Mutating a minibinder against ribosomal protein bL17

The target is large ribosomal subunit protein bL17 from Candidatus Gottesmanbacteria.

Target sequence: MRHNVFGRKLSRDVKERKALFKNLISALVLEEKIRTTEAKARAIRSLAEKLVTRAKAGTVAARRQIASFLIHKETARKLVDVIAPRFISRPGGYTRIIKLGRRTGDNAEEVMMEWVDHGKVAEASKTQSVKDTKTKKEEKKK

Starting binder sequence: GEKLQKEAIEFLEELAEEQREFIDPDTREEFDKFMDKLLKKLKKIDPNSENYKDEATEVFEKEFEKLRKKNPNFEDLFHLIIAAFQTFLNL

The two are predicted to dock like this:
Amino acid sequence: MRHNVFGRKLSRDVKERKALFKNLISALVLEEKIRTTEAKARAIRSLAEKLVTRAKAGTVAARRQIASFLIHKETARKLVDVIAPRFISRPGGYTRIIKLGRRTGDNAEEVMMEWVDHGKVAEASKTQSVKDTKTKKEEKKK
Amino acid sequence: GEKLQKEAIEFLEELAEEQREFIDPDTREEFDKFMDKLLKKLKKIDPNSENYKDEATEVFEKEFEKLRKKNPNFEDLFHLIIAAFQTFLNL
Repeated sequence: MRHNVFGRKLSRDVKERKALFKNLISALVLEEKIRTTEAKARAIRSLAEKLVTRAKAGTVAARRQIASFLIHKETARKLVDVIAPRFISRPGGYTRIIKLGRRTGDNAEEVMMEWVDHGKVAEASKTQSVKDTKTKKEEKKK
Repeated sequence: GEKLQKEAIEFLEELAEEQREFIDPDTREEFDKFMDKLLKKLKKIDPNSENYKDEATEVFEKEFEKLRKKNPNFEDLFHLIIAAFQTFLNL
């Protein structure tokens, strides 16, 4: 099999394809909402939810895999330490897609995709946490 | 491994079903045939191959190229699906 003729074209497309979803998922983690096409949002939802499920496992291996995928350390840390804990008791369905309507001159439906839990009230998520542990600083955020 | 292969197939089945709604009803049968053939070929890859991810990606890209030649209307959708698949394999 001639690797050079076939692989050359595919290698360039591979790099572009990898960057597409990595960038969109990173934006979803950082901004907690993204605006994109419905087709992209549904594909991202499958990936993002698998990432959350992996982050919920809390293992060193899972953290390493997520850090490798999400290039920026801050993004990986936010997913593992901030976003995933919101969904500990939820088996799935971590994102919602809100239709924004079609753009003029194209057939693609535009959507807003966001996490279903915004983490707005840390107090509720802390009720089971023992606040008497040395981490009273979580109440500082209030 | 067998776990990765099973997860990859399940991922593609889920994604294909989610994307199917965006396909013109007149061409859905061709999409379904493509996905069925792709999944069958992916199941034939040795799950313990050291090159599983590369072999799975190559199978996908070969089937995509055949479909692109026959029906270019799927091009944007297939770029989306293969990008998602490659992203999944590298998680």

Every structure and every effect described here is predicted by computer rather than measured.

Mutant 1. The binder changes from D to E at position 76, in helix 4. Its predicted affinity probably rises above that of the starting design. D76 has no lasting partner, whereas E76 forms a salt bridge with target R17, so the extra methylene group apparently brings the same charge within reach. Elsewhere, binder F64 gains contact with target L10, while binder L80 leaves target A43 and binder L91 loses a backbone hydrogen bond to target R54. This mutant becomes the reference, the best design so far, on which further mutations are made.

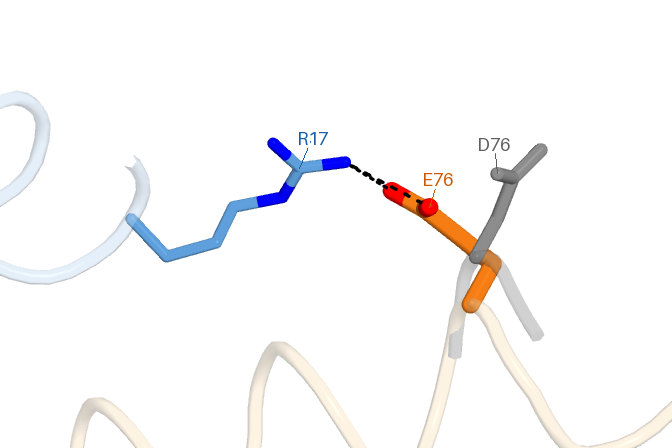
D to E at binder position 76, with the old side chain in gray, the new one in orange and target R17 in blue. Throughout, dashed lines are the polar contacts of just the one model drawn; the description keeps to bonds found in a majority of the models.

Mutant 2. The mutations are L to E at position 80, in helix 4, and L to Q at position 91, at the binder's tail. Computed affinity seems far lower than that of the reference. Binder L80 rests against target R17, F21 and A39, and binder L91 against target L51, R54 and F69. The mutant cannot be placed reliably on the target, so its contacts are unknown. Loss of nonpolar packing is a plausible cause, though the two mutations cannot be judged separately. Neither is kept.

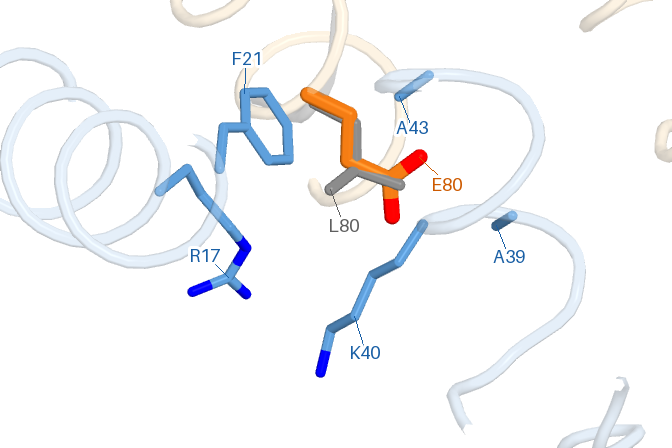
L to E at binder position 80, overlaid on the reference pose beside target R17, F21 and A39.

Mutant 3. E to N at position 65, in helix 3, comes with L to K at position 80. All told, this mutant is predicted to bind far more weakly. In the reference, binder E65 lies against target F6, but the mutant yields no trustworthy arrangement to compare. A lysine at 80 would bring positive charge near target R17 and K40, which may be unfavorable, although position 65 could also contribute. The reference stands.

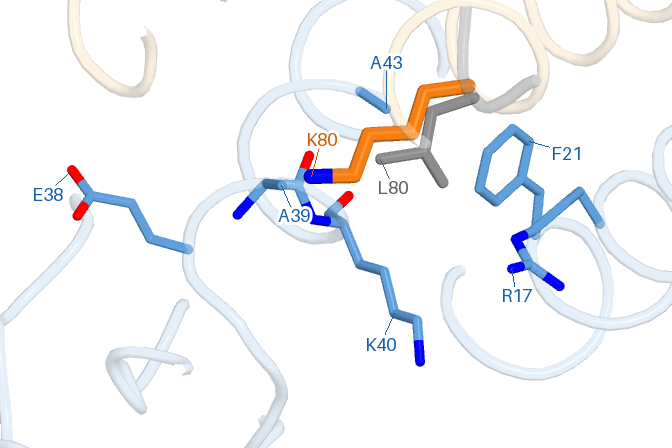
L to K at binder position 80, overlaid on the reference pose among target R17, F21, E38 and K40.

Mutant 4. The only mutation is L to N at position 80. The mutant is expected to show far weaker binding than the reference, and it is dropped. Its placement is uncertain, but this time the loss belongs to a single position. Asparagine is smaller and more polar than leucine, which suggests that the interface, as it stands at this stage, depends on binder L80 covering target F21 and its neighbors.

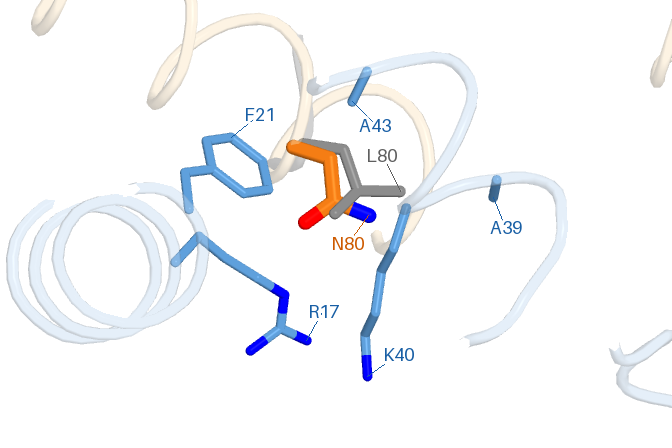
L to N at binder position 80, overlaid on the reference pose near target R17, F21 and A43.

Mutant 5. E to P at position 18, in helix 1, is paired with A to V at position 84, in helix 4. Modelled affinity probably sinks below that of the reference. Binder E18 forms salt bridges with target R42 and R45, and binder A84 sits against target F21. The new contacts cannot be read with confidence. Proline removes the charge and tends to disrupt a helix, while valine may crowd the target's aromatic ring, so either could be responsible. Both are discarded.

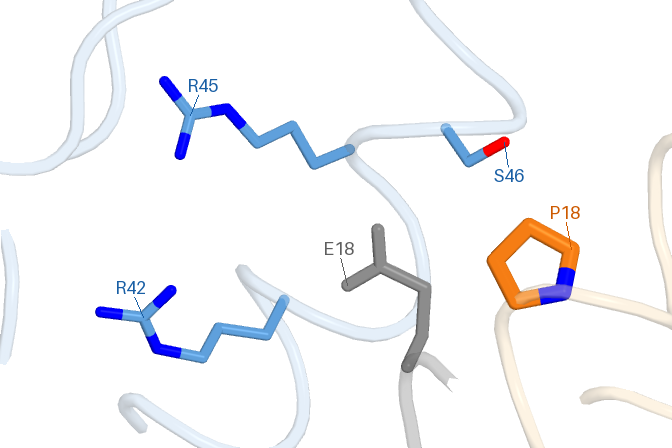
E to P at binder position 18, with target R42, R45 and S46.

Mutant 6. The mutation is A to V at position 83, in helix 4. Predicted affinity appears lower than that of the reference, so alanine stays. Binder A83 nestles among target V14, R17, K18 and F21, and with valine no dependable binding mode emerges. The likely reading is that this space accepts a methyl group but has little room for a branched side chain.

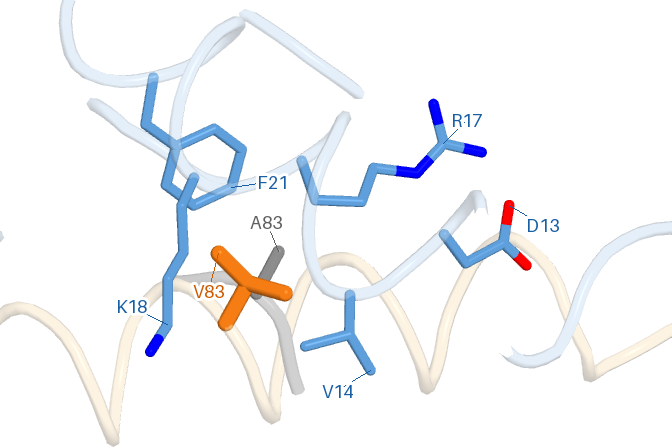
A to V at binder position 83, with target V14, R17, K18 and F21.

Mutant 7. This mutant carries E to A at position 18 alone. Overall, it is computed to bind the target more weakly. Its position on the target is unresolved, but alanine cannot make the salt bridges that binder E18 makes with target R42 and R45. Because alanine suits a helix well, the result points to the missing charge pairing more than to a disturbed backbone. E18 is retained.

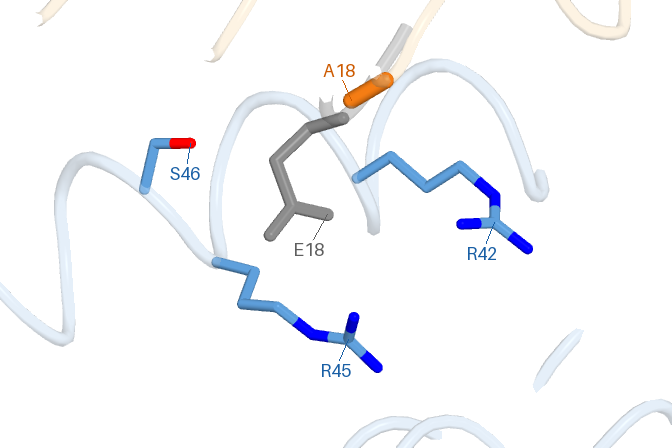
E to A at binder position 18, with target R42, R45 and S46.

Mutant 8. The mutation is H to I at position 79, in helix 4. Binding is expected to be far stronger than for the reference. Binder H79 touches target L10 and D13, whereas I79 lies against target D13 and V14. An aliphatic side chain presumably matches the nonpolar surface of target V14 better than a polar ring does, although the change in contacts is modest for so large an effect. This mutant becomes the reference.

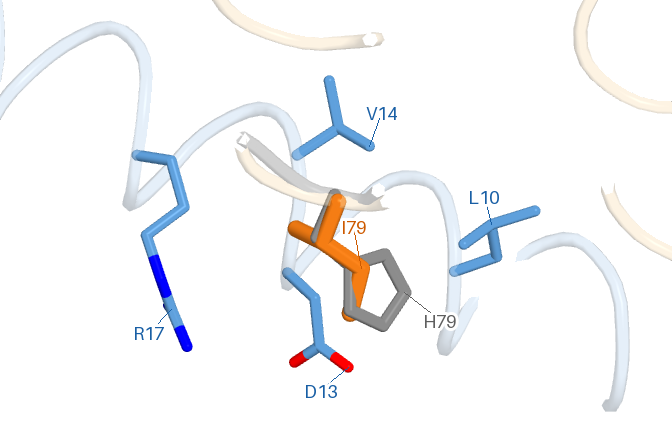
H to I at binder position 79, with target L10, D13, V14 and R17.

Mutant 9. The mutation is L to F at position 80. Predicted affinity probably falls far below that of the reference. Binder L80 now contacts target R17, F21, A39 and K40. Phenylalanine keeps target F21 and K40 and adds A43, but gives up R17 and A39. Being hydrophobic is evidently not enough here, and a large, rigid ring may have the wrong shape for the site. The mutation is not carried forward.

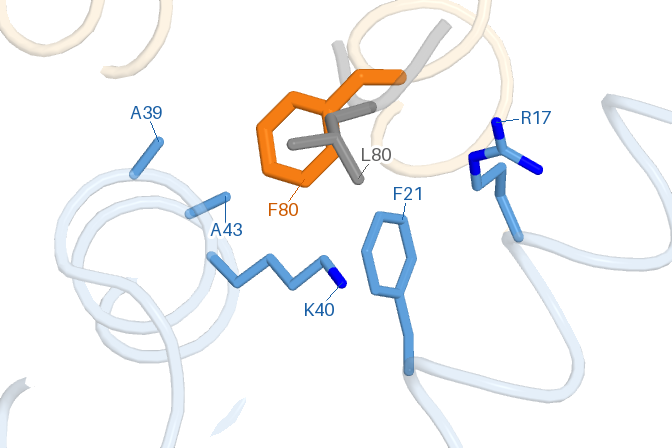
L to F at binder position 80, with target R17, F21, A39, K40 and A43.

Mutant 10. L to N at position 80 is combined with Q to E at position 86, both in helix 4. All told, the mutant is predicted to bind more strongly. Binder N80 trades leucine's contacts with target A39 and K40 for one with A43, stays against F21 and hydrogen bonds to R17. At binder position 86, a hydrogen bond to target K18 becomes a salt bridge. Binder I79 also moves from target V14 to R17, and binder A83 gains target K18. The same asparagine fares very poorly in mutant 4, so context matters: I79, E86 or both may steady the helix enough for N80 to find its partner. Nothing shows that N80 is itself an improvement. Both mutations enter the reference.

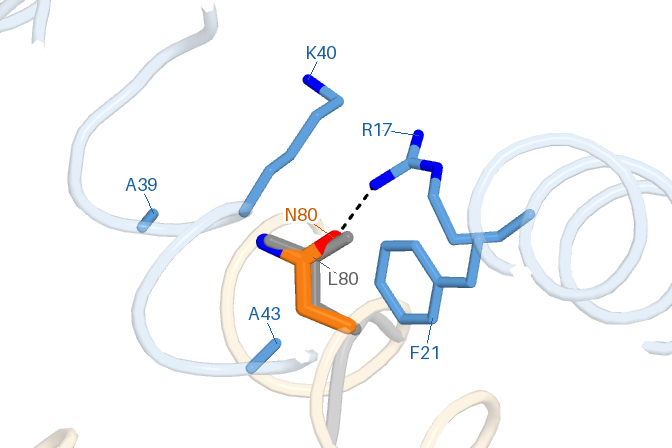
L to N at binder position 80, with target R17, F21 and A43.

Mutant 11. The mutations are E to L at position 14, in helix 1, with E to D at position 76 and T to F at position 87, in helix 4. Far weaker binding is expected than for the reference. Binder E14 pairs with target K50, and binder E76 with target R17 and K40, but neither replacement holds a contact. Binder F87 keeps threonine's partners, target L47 and F69, and adds L51 and Q65, the latter with a backbone hydrogen bond. The whole binder shifts, gaining links to target R54, S46 and V14 while losing salt bridges to target R42 and K9 and the hydrogen bond from binder N80 to target R17. The shorter acid or the bulky ring may be to blame, but no mutation is isolated, and none is kept.

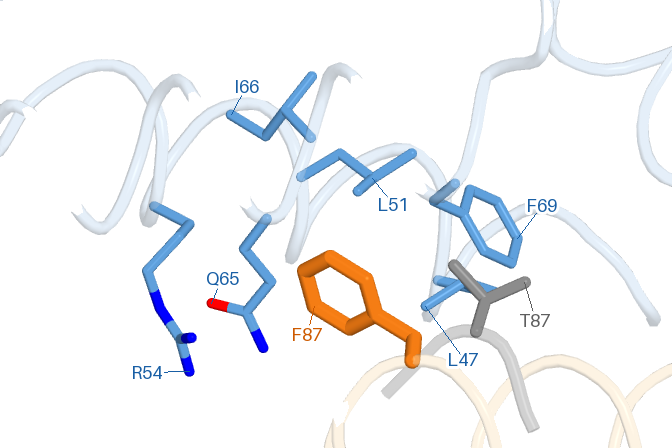
T to F at binder position 87, with the old binder overlaid on the new pose near target L47, L51, Q65 and F69.

Mutant 12. The mutation is F to M at position 64, in helix 3. Modelled affinity probably stays level with that of the reference. Binder F64 leans on target L10, while M64 makes no persistent contact. That packing therefore seems to contribute little, a reminder that a visible contact need not be an important one. The reference keeps F64.

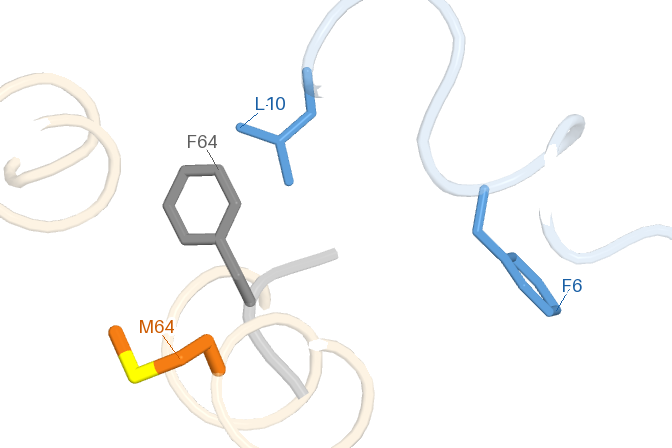
F to M at binder position 64, with target F6 and L10.

Mutant 13. R to I at position 68, in helix 3, comes with E to S at position 76 and T to L at position 87. Computed affinity seems higher than that of the reference. Binder R68 only grazes target F6, whereas I68 settles against target L10. Binder S76 gives up the salt bridges to target R17 and K40 but has a backbone hydrogen bond with R17. Binder L87 retains target L47 and F69 and extends to K18, F21 and K22, and binder I79 regains target V14. Fuller packing by leucine is an attractive explanation, though the credit cannot be divided. All three mutations join the reference.

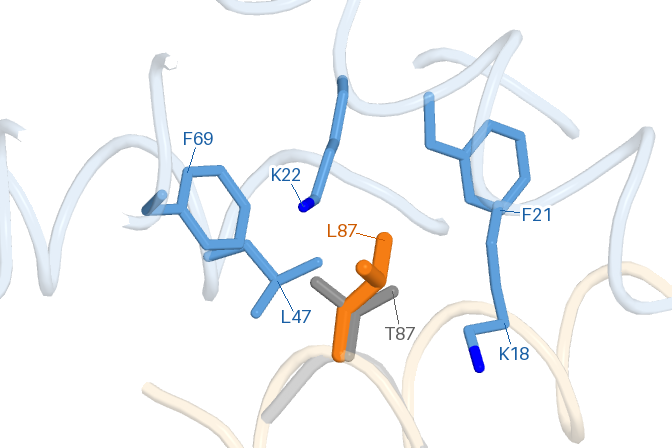
T to L at binder position 87, with target K18, F21, K22, L47 and F69.

Mutant 14. The mutation is A to H at position 83. On the whole, the mutant is predicted to bind far more weakly. Histidine keeps alanine's contacts with target R17 and F21, loses K18, and both touches V14 and hydrogen bonds to its backbone. Meanwhile, binder I79 loses target V14, and binder E75 loses its salt bridge to target K9. As with valine, extra bulk at 83 seems to keep helix 4 from seating closely. Alanine stays.

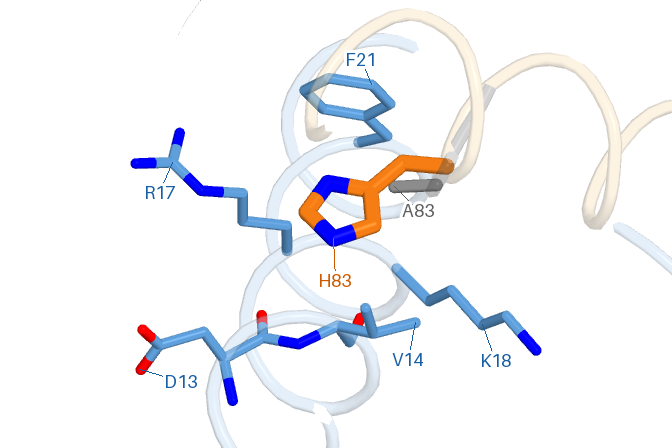
A to H at binder position 83, with target V14, R17, K18 and F21.

Mutant 15. The mutations are N to Y at position 48, in a loop, I to L at position 68 and S to E at position 76. Binding is expected to be on par with the reference. Binder position 48 has no stable contact with either side chain. Binder L68 loses isoleucine's hold on target L10, while binder E76 restores the salt bridge to target R17. A gain and a loss may cancel, or each may be small. The reference is unchanged.

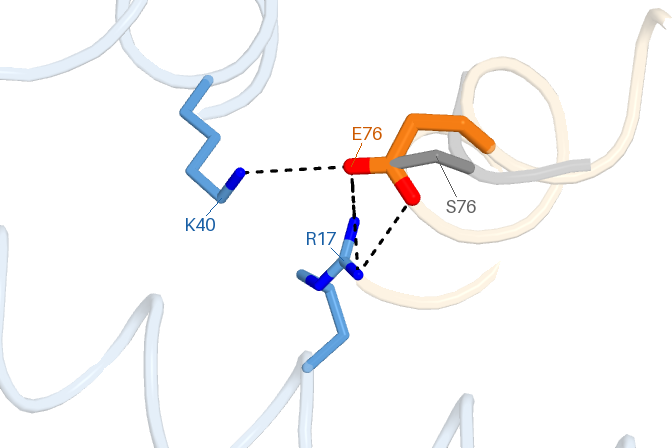
S to E at binder position 76, with target R17 and K40.

Mutant 16. Helix 4 takes E to K at position 75, S to E at position 76 and I to L at position 82. Predicted affinity probably climbs above that of the reference. Binder E75 pairs with target K9 but also lies near the negative charge of target D13, and K75 turns that likely repulsion into a salt bridge with D13. Binder E76 again pairs with target R17, and binder L82 touches target V14 just as isoleucine does. Better charge matching is the likely source of the gain, though no single mutation is tested alone. This mutant becomes the reference.

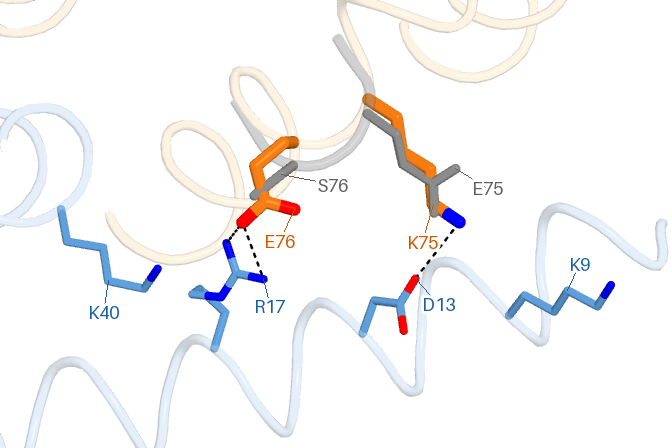
E to K at binder position 75 and S to E at position 76, with target K9, D13, R17 and K40.

Mutant 17. The mutation is E to A at position 14. Modelled affinity appears about the same as that of the reference. Binder E14 has a hydrogen bond to target S46 and a salt bridge to target K50, whereas A14 merely brushes S46. Unlike those of binder E18, these interactions seem dispensable, perhaps because water satisfies the groups nearly as well. The reference keeps E14.

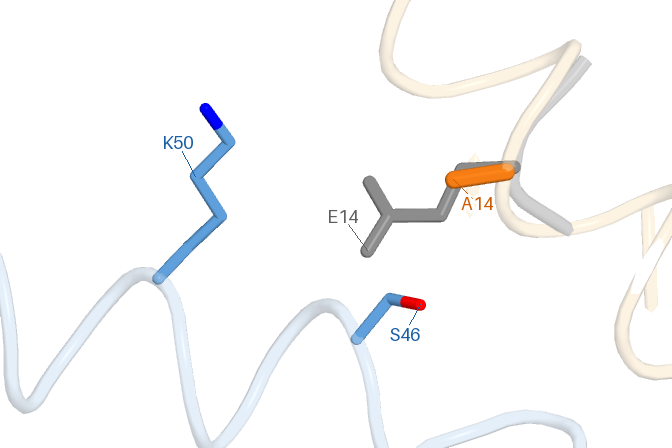
E to A at binder position 14, with target S46 and K50.

The best design overall is mutant 16, which is predicted to bind far more strongly than the starting design and has a confidently modelled interface. It differs from the start by carrying I68, K75, E76, I79, N80, L82, E86 and L87.

Final binder sequence: GEKLQKEAIEFLEELAEEQREFIDPDTREEFDKFMDKLLKKLKKIDPNSENYKDEATEVFEKEFEKLIKKNPNFKELFINILAAFELFLNL

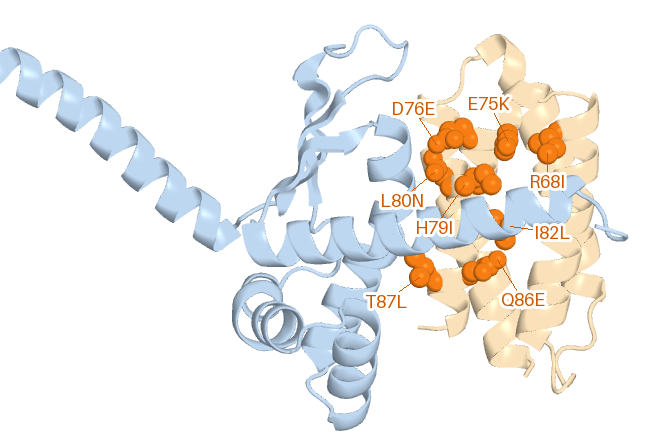
The final complex, with the target in pale blue, the binder in pale orange and the side chains that differ from the start as orange spheres.

The predictions favor a binder whose helix 4 lays medium-sized aliphatic side chains on the target's nonpolar patches. The clearest case is isoleucine at binder position 79, against target L10, D13, V14 and R17. Leucine at 87, spanning target F21, L47 and F69, fits the same idea, though it arrives with other mutations. Between them, position 83 is best left as alanine, and alanine is also the safer choice at 84. Position 80, facing target R17 and F21, is sensitive to context: leucine serves early on, and asparagine works in the designs that also carry I79 and E86.

Around this core, the predictions favor complementary charges: glutamate at binder position 18 for target R42 and R45, glutamate rather than aspartate at 76 for target R17 and, on evidence from combined mutations, glutamate at 86 for target K18 and lysine at 75 for target D13. Binder E14 and F64 appear to matter less, while binder F11, L15, E21, F22, F88 and L91 touch the target but are never tested alone. What the predictions disfavor is added bulk at 83, phenylalanine or probably a charge at 80, and loss of the acid at 18.